The starting design is a nanobody that sits against a helix and a neighbouring strand of its target, a peptidase S24/S26A/S26B/S26C domain-containing protein from Rikenellaceae.

Target: MKRTVPNRMLFAETRDQLLAGREVVVRVLGQSMLPFFRSGSRITLRPLREGDLRRGHVVLGETDNGHFVVHRILTVGDERVTLLGDGNTVGTETIPRERIYGIVDCGRLHLWLAERWMRLRPLRRYPLAILRRICRK

Starting nanobody: QVQLQESGGGLVQAGGSLRLSCAASGTVSSIVAMGWYRQAPGKERELVAGILRSGRILYADSVKSRFTISRDNAKNTVYLQMNSLKPEDTAVYYCAAYLRTDPYTEYWGQGTQVTVSS

In silico complex, binder last:
């Protein structure tokens, strides 16, 4: 797993399209959104609307270092939002609200399952280890 | 279909300058971003500089005061002026272009070696 795909230019263009009000389809790279999105999956990001920043929603955000992530919202503060990939147990990102550019629409069942997954955070490393082996090939 | 041709790499003394060129051919009207990545031995490929169709420019922090990216739209070519080169800039430099498809399509050049001797 040494491959890192530098996506910064692609996601900067994606940000500009979302800020202009357009939807963008991107591929999820890596395993940080297992089990809900496998590496290589197509996801559609749409511009944010009022009320979209909520626990459980999957968003595109930009860190202070200029790195882009597509991760799930854990908490929403007044000025900053904390994100964590579904396939991670540690390594949250806390970014300003104005650096969240787009959202993946998910149905109610997806959001219900995601809440269960978030509550399992310390224990989910075990099924993730199995999934990472299966999805590696 | 887009083909990318890099040129301008080589060996240079520390403190020197090089100018890289990347000419795009084919269906170039669909290109929405072009730029340069680099990969040093044993390291991961990283963005060096990029220019979006909108004109927005990106630089890696390690290069932003020393490198300048520019674009000639008539020739569909981007340039990377590299000044004050350091040995740590030694890498294979790749041109990349992104097309607006669903999802975005990326094209890569063959790469050009830049070696900065101390």
């Amino acid at each position: 797993m040494k491959r890192t795909v530098p996506n910064r230019m692609l996601f900067a263009e994606t940000r500009d399209q979302l800020l202009a009000g357009r939807e963008v389809v991107v591929r999820v790279l890596g395993q940080s959104m297992l089990p809900f999105f496998r590496s290589g999956s197509r996801i559609t990001l749409r511009p944010l609307r009022e009320g979209d920043l909520r626990r459980g929603h999957v968003v595109l955000g930009e860190t202070d270092n200029g790195h882009f992530v597509v991760h799930r919202i854990l908490t929403v503060g007044d000025e900053r939002v904390t994100l964590l990939g579904d396939g991670n147990t540690v390594g949250t990102e806390t970014i300003p609200r104005e650096r969240i550019y787009g959202i993946v629409d998910c149905g109610r069942l997806h959001l219900w399952l995601a809440e269960r997954w978030m509550r399992l955070r310390p224990l989910r490393r075990y099924p993730l280890a199995i999934l990472r082996r299966i999805c590696r090939k | 279909q887009v083909q990318l041709q890099e040129s301008g790499g080589g060996l240079v003394q520390a403190g020197g300058s090089l100018r890289l060129s990347c000419a795009a051919s084919g269906t170039v009207s669909s290109i929405v971003a072009m730029g340069w990545y680099r990969q040093a031995p044993g390291k991961e490929r990283e963005l060096v500089a990029g220019i979006l169709r909108s004109g927005r420019i990106l630089y890696a922090d390690s290069v932003k005061s020393r490198f300048t990216i520019s674009r000639d739209n008539a020739k569909n070519t981007v340039y990377l002026q590299m000044n004050s080169l350091k040995p740590e800039d030694t890498a294979v430099y790749y041109c990349a272009a992104y097309l607006r498809t669903d999802p975005y399509t990326e094209y890569w050049g063959q790469g050009t070696q830049v070696t900065v001797s101390s």

Numbering is sequential along each chain, not by an antibody scheme. Every structure and binding change here is a computational prediction, not a measurement.

The nanobody's Ala33, Tyr37, Leu58 and Tyr98 gather around Met9 on the target helix. Further along, its Val32 and Leu52 lie against the target's Glu13, and its Arg56 forms a salt bridge with the target's Asp16. CDR3 reaches the strand: Asp102 and Pro103 touch the target's Val25, while Tyr104 spans the target's Leu10, Glu13 and Val24. This design is the current lead until another improves on it.

## Design 1: R56K

R56K makes essentially no difference to predicted binding. In CDR2, lysine keeps arginine's salt bridge to the target's Asp16, along with its proximity to the like-charged Arg15. Packing shifts from Arg15 to Asp16, but the charge pattern is the same, which probably explains the tie.

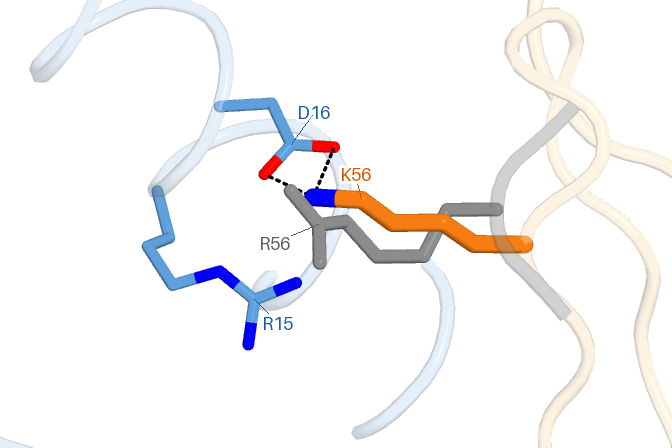
R56K beside the target's Arg15 and Asp16, with the old side chain gray, the new one orange and target residues blue. Throughout, dashed lines are the polar contacts of just the one model drawn; the discussion ignores those that don't recur across predictions.

## Design 2: R56W/Y104N

R56W/Y104N gives a large predicted loss, and the complex cannot be modelled with confidence. Tryptophan removes the charge that pairs with the target's Asp16. In CDR3, small, polar asparagine replaces a ring that covers the target's Leu10 and Val24. Either mutation could be responsible.

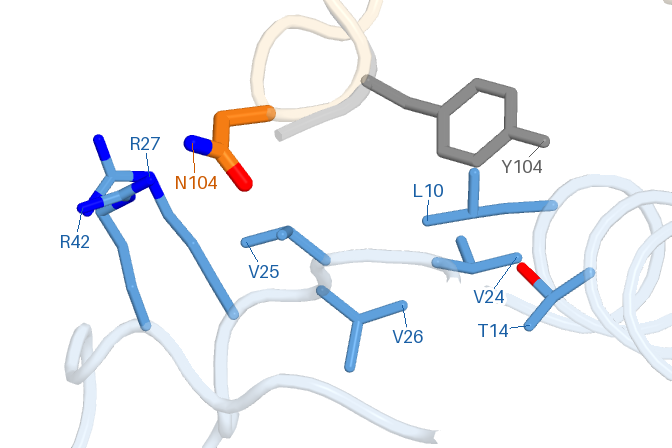
Y104N laid onto the earlier design's pose, with the target's Leu10, Thr14, Val24 to Arg27 and Arg42.

## Design 3: L58P/Y98W

With L58P/Y98W, the result is a predicted loss and an uncertain pose. In the current lead, CDR2's Leu58 touches the target's Met9 and Ala12, and CDR3's Tyr98 touches Met9 and Leu10. Proline may distort the backbone and tryptophan may crowd the helix, but their effects cannot be separated.

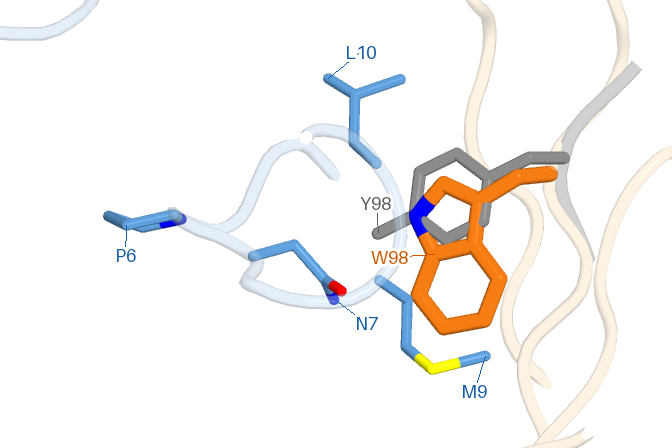
Y98W with the target's Pro6, Asn7, Met9 and Leu10.

## Design 4: R100Q

Predicted binding holds steady with R100Q. The CDR3 arginine sits near the target's Arg22, and glutamine removes that like-charge pairing without making a consistent contact of its own. Any repulsion there seems to cost little, so the starting design remains the current lead.

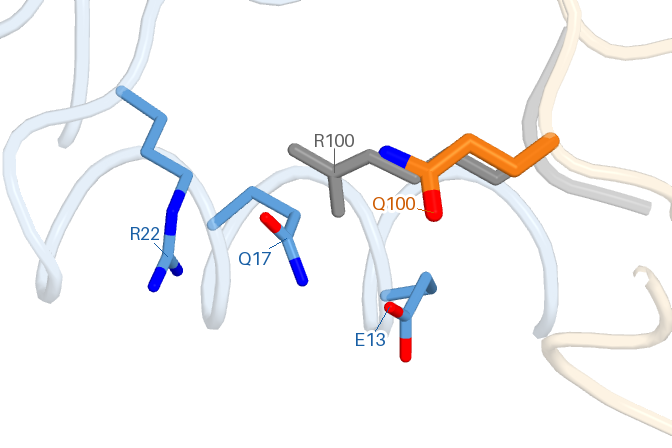
R100Q with the target's Glu13, Gln17 and Arg22.

## Design 5: Y104L

Y104L brings a predicted gain. Leucine gives up tyrosine's contact with the target's Glu13 but still packs against Leu10 and Val24, and its backbone now hydrogen-bonds to that of Val25. A compact hydrophobic side chain may help CDR3 settle against the strand.

Elsewhere, the backbone of the nanobody's Arg53 gains a hydrogen bond to the target's Glu13. Its Ala33 and Tyr37 lose their packing on the target's Met9, and its Leu58 eases off Ala12. This becomes the current lead.

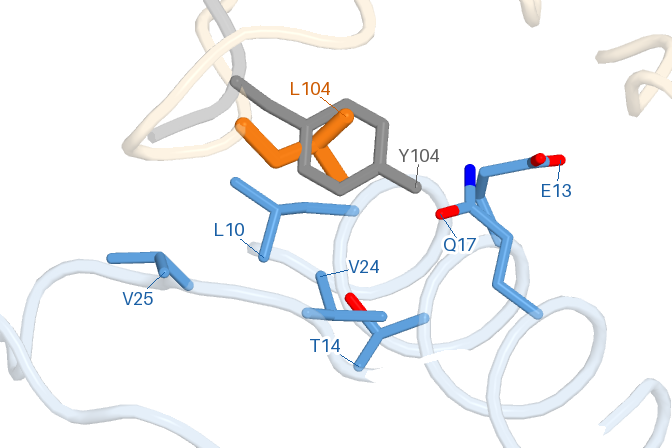
Y104L with the target's Leu10, Glu13, Thr14, Gln17, Val24 and Val25.

## Design 6: Y98V

A large predicted gain follows from Y98V. Valine touches the same target residues as tyrosine, Met9 and Leu10, so the visible difference lies with its neighbours. The nanobody's Ala33 and Tyr37 regain their packing on Met9, and Tyr37 hydrogen-bonds to its backbone, while Leu47 and Leu58 lose contact with it.

The likely explanation is that removing the ring lets the helix seat better against the nanobody. The current lead now carries Y98V/Y104L.

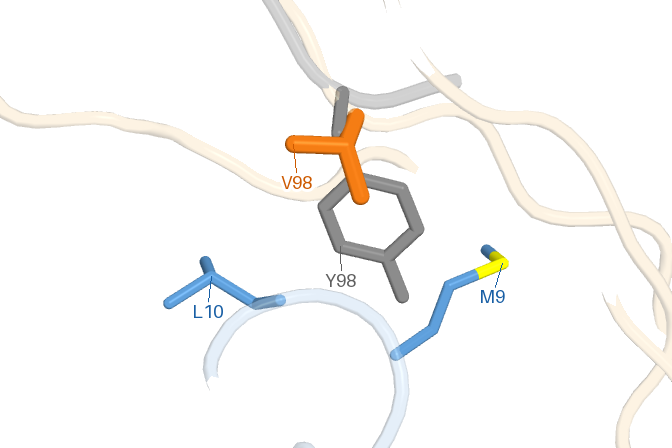
Y98V with the target's Met9 and Leu10.

## Design 7: R56Y/A96W

R56Y/A96W produces a large predicted loss, with no reliable pose. Tyrosine cannot keep the salt bridge to the target's Asp16. Ala96, at the base of CDR3, only grazes the target's Met9, and there may be no room for tryptophan in its place. Neither mutation can be blamed individually.

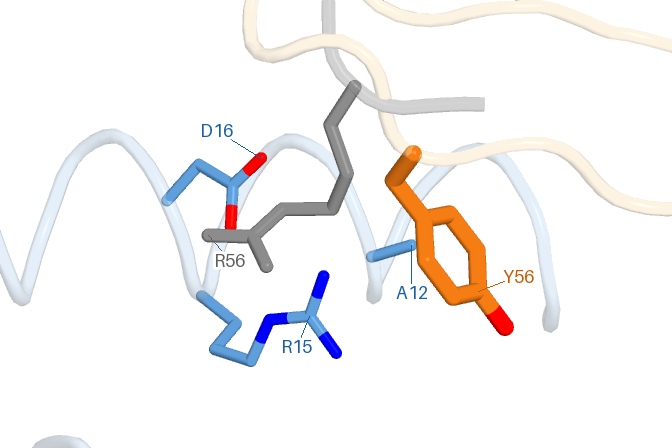
R56Y with the target's Ala12, Arg15 and Asp16.

## Design 8: D102I

D102I leaves predicted binding about level. Isoleucine keeps the packing on the target's Val25 but loses the salt bridge and backbone hydrogen bond to Arg42. The nanobody's Arg53 also loses its bond to the target's Glu13. New packing may compensate: its Arg56, Pro103 and Leu104 now touch the target's Arg15, Arg42 and Glu13, respectively.

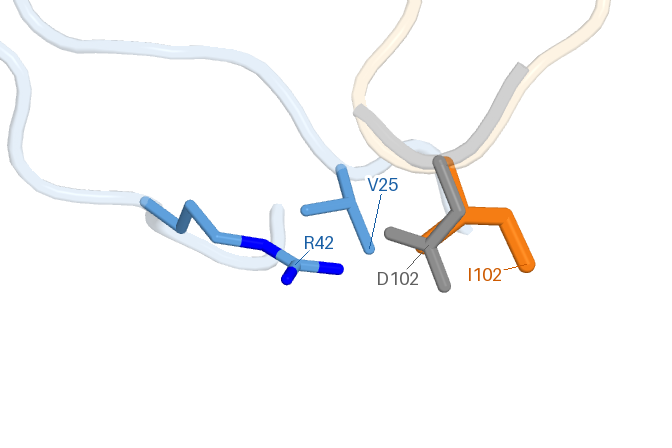
D102I with the target's Val25 and Arg42.

## Design 9: L104Q

For L104Q, the predicted loss is large and the pose is unresolved. Glutamine is roughly leucine's size, but it brings a polar amide to the greasy patch formed by the target's Leu10 and Val24. As the only mutation, it suggests that position 104 needs hydrophobic character.

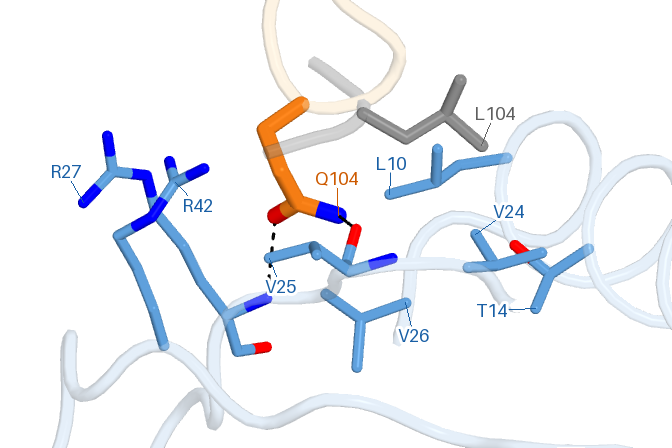
L104Q with the target's Leu10, Thr14, Val24 to Arg27 and Arg42.

## Design 10: L58M/D102I

L58M/D102I comes out about even with the current lead in predicted binding. Leu58 only brushes the target's Ala12, whereas methionine packs on both Ala12 and Arg8. Ile102 again keeps the target's Val25 and gives up the polar bonds to Arg42, while the nanobody's Pro103 and Leu104 add packing. The exchange brings no net benefit.

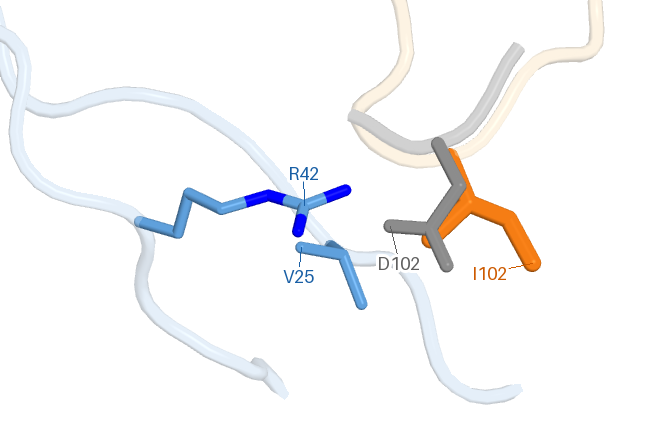
D102I with the target's Val25 and Arg42.

## Design 11: A97Y/E106D

The CDR3 pair A97Y/E106D leads to a large predicted loss and no dependable pose. In the current lead, Glu106 hydrogen-bonds to the target's Asn7 and packs on Leu10, and the shorter aspartate may not reach. Ala97 hardly meets the target's Met9, but a tyrosine could disturb the base of the loop. Both explanations remain open.

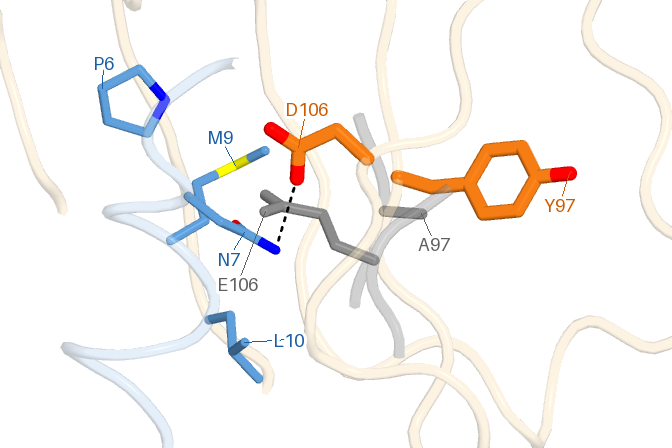
A97Y/E106D with the target's Pro6, Asn7, Met9 and Leu10.

## Design 12: D102N/L104Y

D102N/L104Y shows neither a predicted gain nor a loss. Asparagine swaps the salt bridge to the target's Arg42 for a hydrogen bond and keeps the other contacts of aspartate. Tyr104 packs on the target's Leu10 and Val24 and retains the backbone bond to Val25.

That bond therefore does not require leucine. With Val98 and Asn102 present, tyrosine serves about as well, so leucine's earlier advantage seems to depend on context.

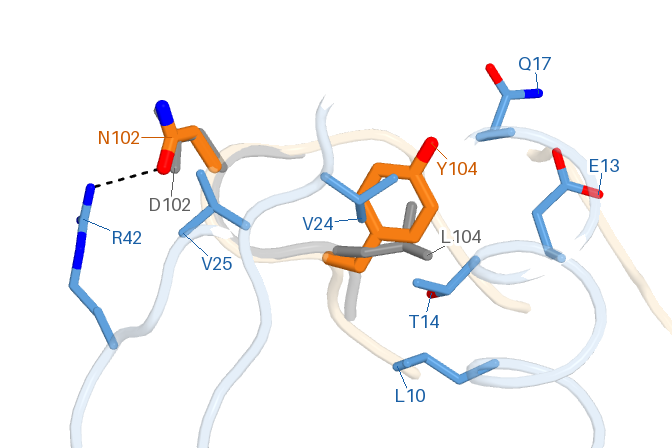
D102N/L104Y with the target's Leu10, Glu13, Thr14, Gln17, Val24, Val25 and Arg42.

## Design 13: L58M

On its own, L58M is neutral for predicted binding. Methionine again reaches the target's Arg8 and Ala12, and the nanobody's Leu104, Glu106 and Trp108 pick up the target's Glu13, Met9 and Asn7, respectively. The flexible chain appears to fit, but more contact does not automatically make a better design.

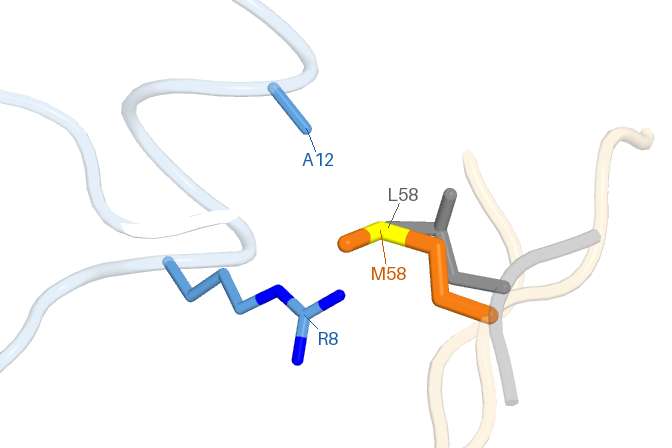
L58M with the target's Arg8 and Ala12.

## Design 14: S54R

S54R has no appreciable effect on predicted binding. This CDR2 serine just skims the target's Asp16, and arginine just skims Ala20. Although an acidic residue is nearby, no salt bridge forms, so the added charge apparently has little to do.

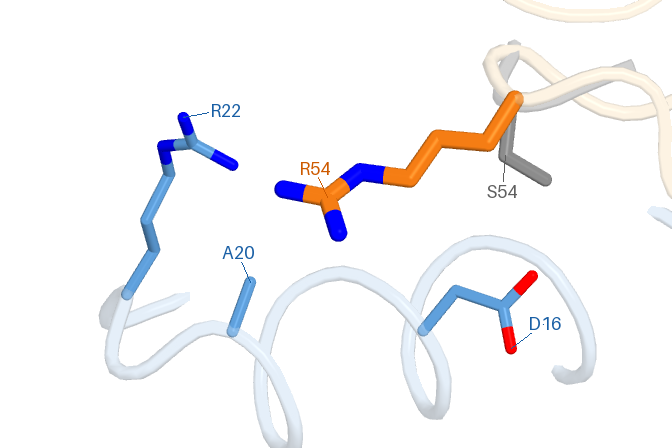
S54R with the target's Asp16, Ala20 and Arg22.

## Design 15: V98F

Making V98F results in a large predicted loss. Phenylalanine still touches the target's Met9 and Leu10, but the nanobody's Tyr37 loses its hydrogen bond to the Met9 backbone, and its Leu47 and Leu58 return to Met9. Its Arg53 also lets go of the target's Glu13, and its Glu106 of Leu10.

This partly reverses the rearrangement seen with Y98V. Since phenylalanine lacks tyrosine's hydroxyl, the ring's bulk is the likely problem.

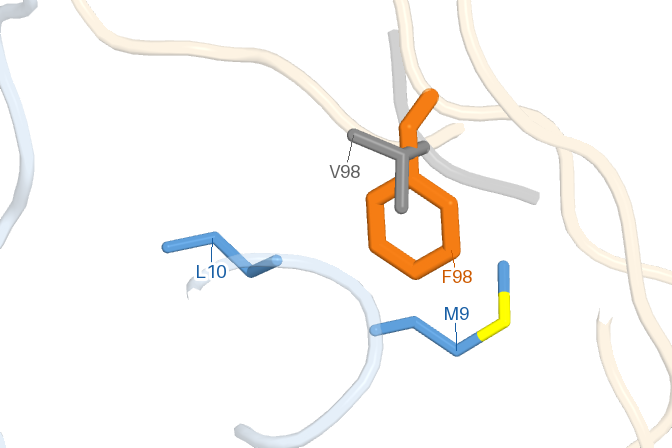
V98F with the target's Met9 and Leu10.

## Design 16: L58Y

L58Y carries a large predicted loss. Where leucine lightly touches the target's Ala12, tyrosine finds no stable contact. The nanobody's Leu52 also comes off Ala12, and its Arg53 loses the bond to the target's Glu13, although its Leu104 gains packing there. A rigid ring may unsettle CDR2 where flexible methionine is accommodated.

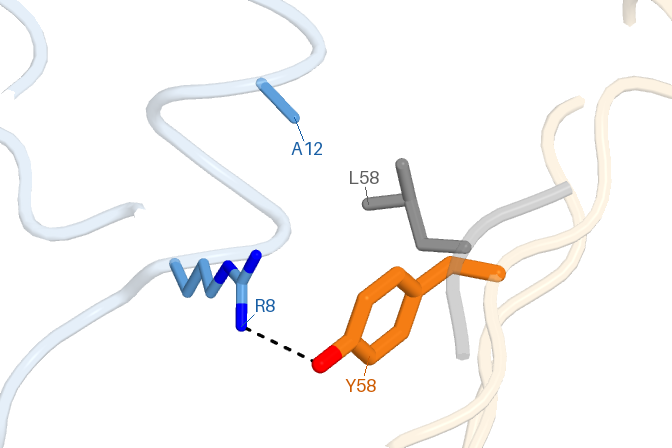
L58Y with the target's Arg8 and Ala12.

## Design 17: V28T/R53S

V28T/R53S yields a predicted gain. Position 28 in CDR1 has no lasting target contact as either residue. In CDR2, Ser53 keeps the backbone hydrogen bond to the target's Glu13, adds another through its side chain, and removes a positive charge near Arg22. The nanobody's Ser54, Glu106 and Trp108 also gain packing on the target's Asp16, Met9 and Asn7, respectively.

The contacts point toward R53S, but neither mutation is tested alone. Both carry forward into the current lead.

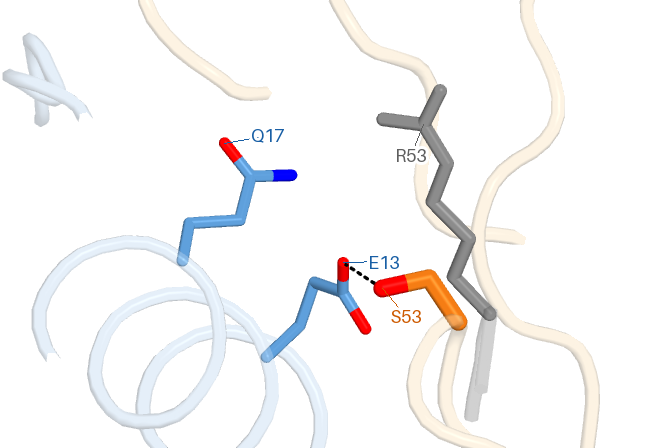
R53S with the target's Glu13 and Gln17.

## Design 18: D102I

In this background, D102I leaves the prediction practically unchanged. Isoleucine keeps the contact with the target's Val25 and drops the salt bridge to Arg42, with no new contacts elsewhere. That bridge appears dispensable, and the current lead keeps Asp102.

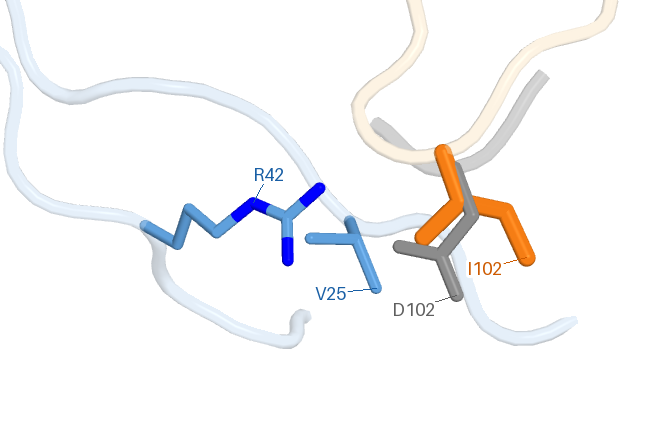
D102I with the target's Val25 and Arg42.

## What the predictions favor

The best design is V28T/R53S/Y98V/Y104L, with a large predicted gain over the start and a confidently modelled interface.

Final nanobody: QVQLQESGGGLVQAGGSLRLSCAASGTTSSIVAMGWYRQAPGKERELVAGILSSGRILYADSVKSRFTISRDNAKNTVYLQMNSLKPEDTAVYYCAAVLRTDPLTEYWGQGTQVTVSS

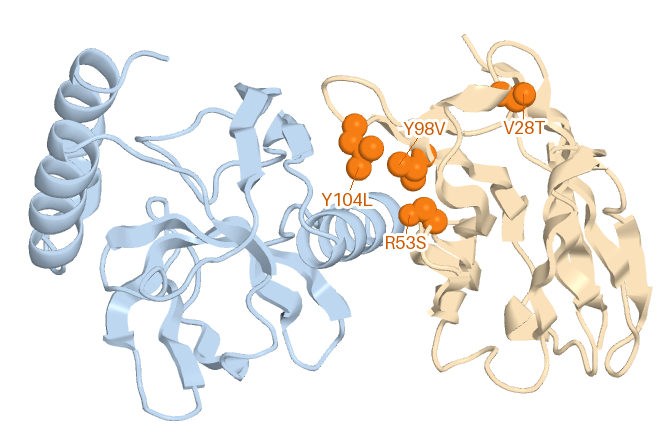
The whole final complex, with the target pale blue, the nanobody pale orange and side chains that differ from the start as orange spheres.

The predictions favor a close hydrophobic fit around the target's Met9 and Leu10. A compact valine at nanobody position 98 does best, with Ala33 and Tyr37 alongside and Glu106 reaching the target's Asn7. Position 104 needs a hydrophobic side chain between the target's Leu10 and Val24: leucine, or tyrosine in a suitable background. Its backbone bonds to the target strand, which the nanobody's Pro103 also packs against.

Along the helix, the favored CDR2 is polar, with Ser53 bonding to the target's Glu13 and arginine or lysine at 56 pairing with Asp16. The evidence is weaker here, because Ser53 and the aromatic replacements at 56 appear only in double mutants. Nanobody positions 54, 100 and 102 tolerate the substitutions tried, and 58 accepts leucine or methionine.

The predictions argue against an aromatic ring at 98, tyrosine at 58 and a polar amide at 104. Bulky residues at 96 or 97, proline at 58 and aspartate at 106 are also suspect, though each loses only in combination with another mutation.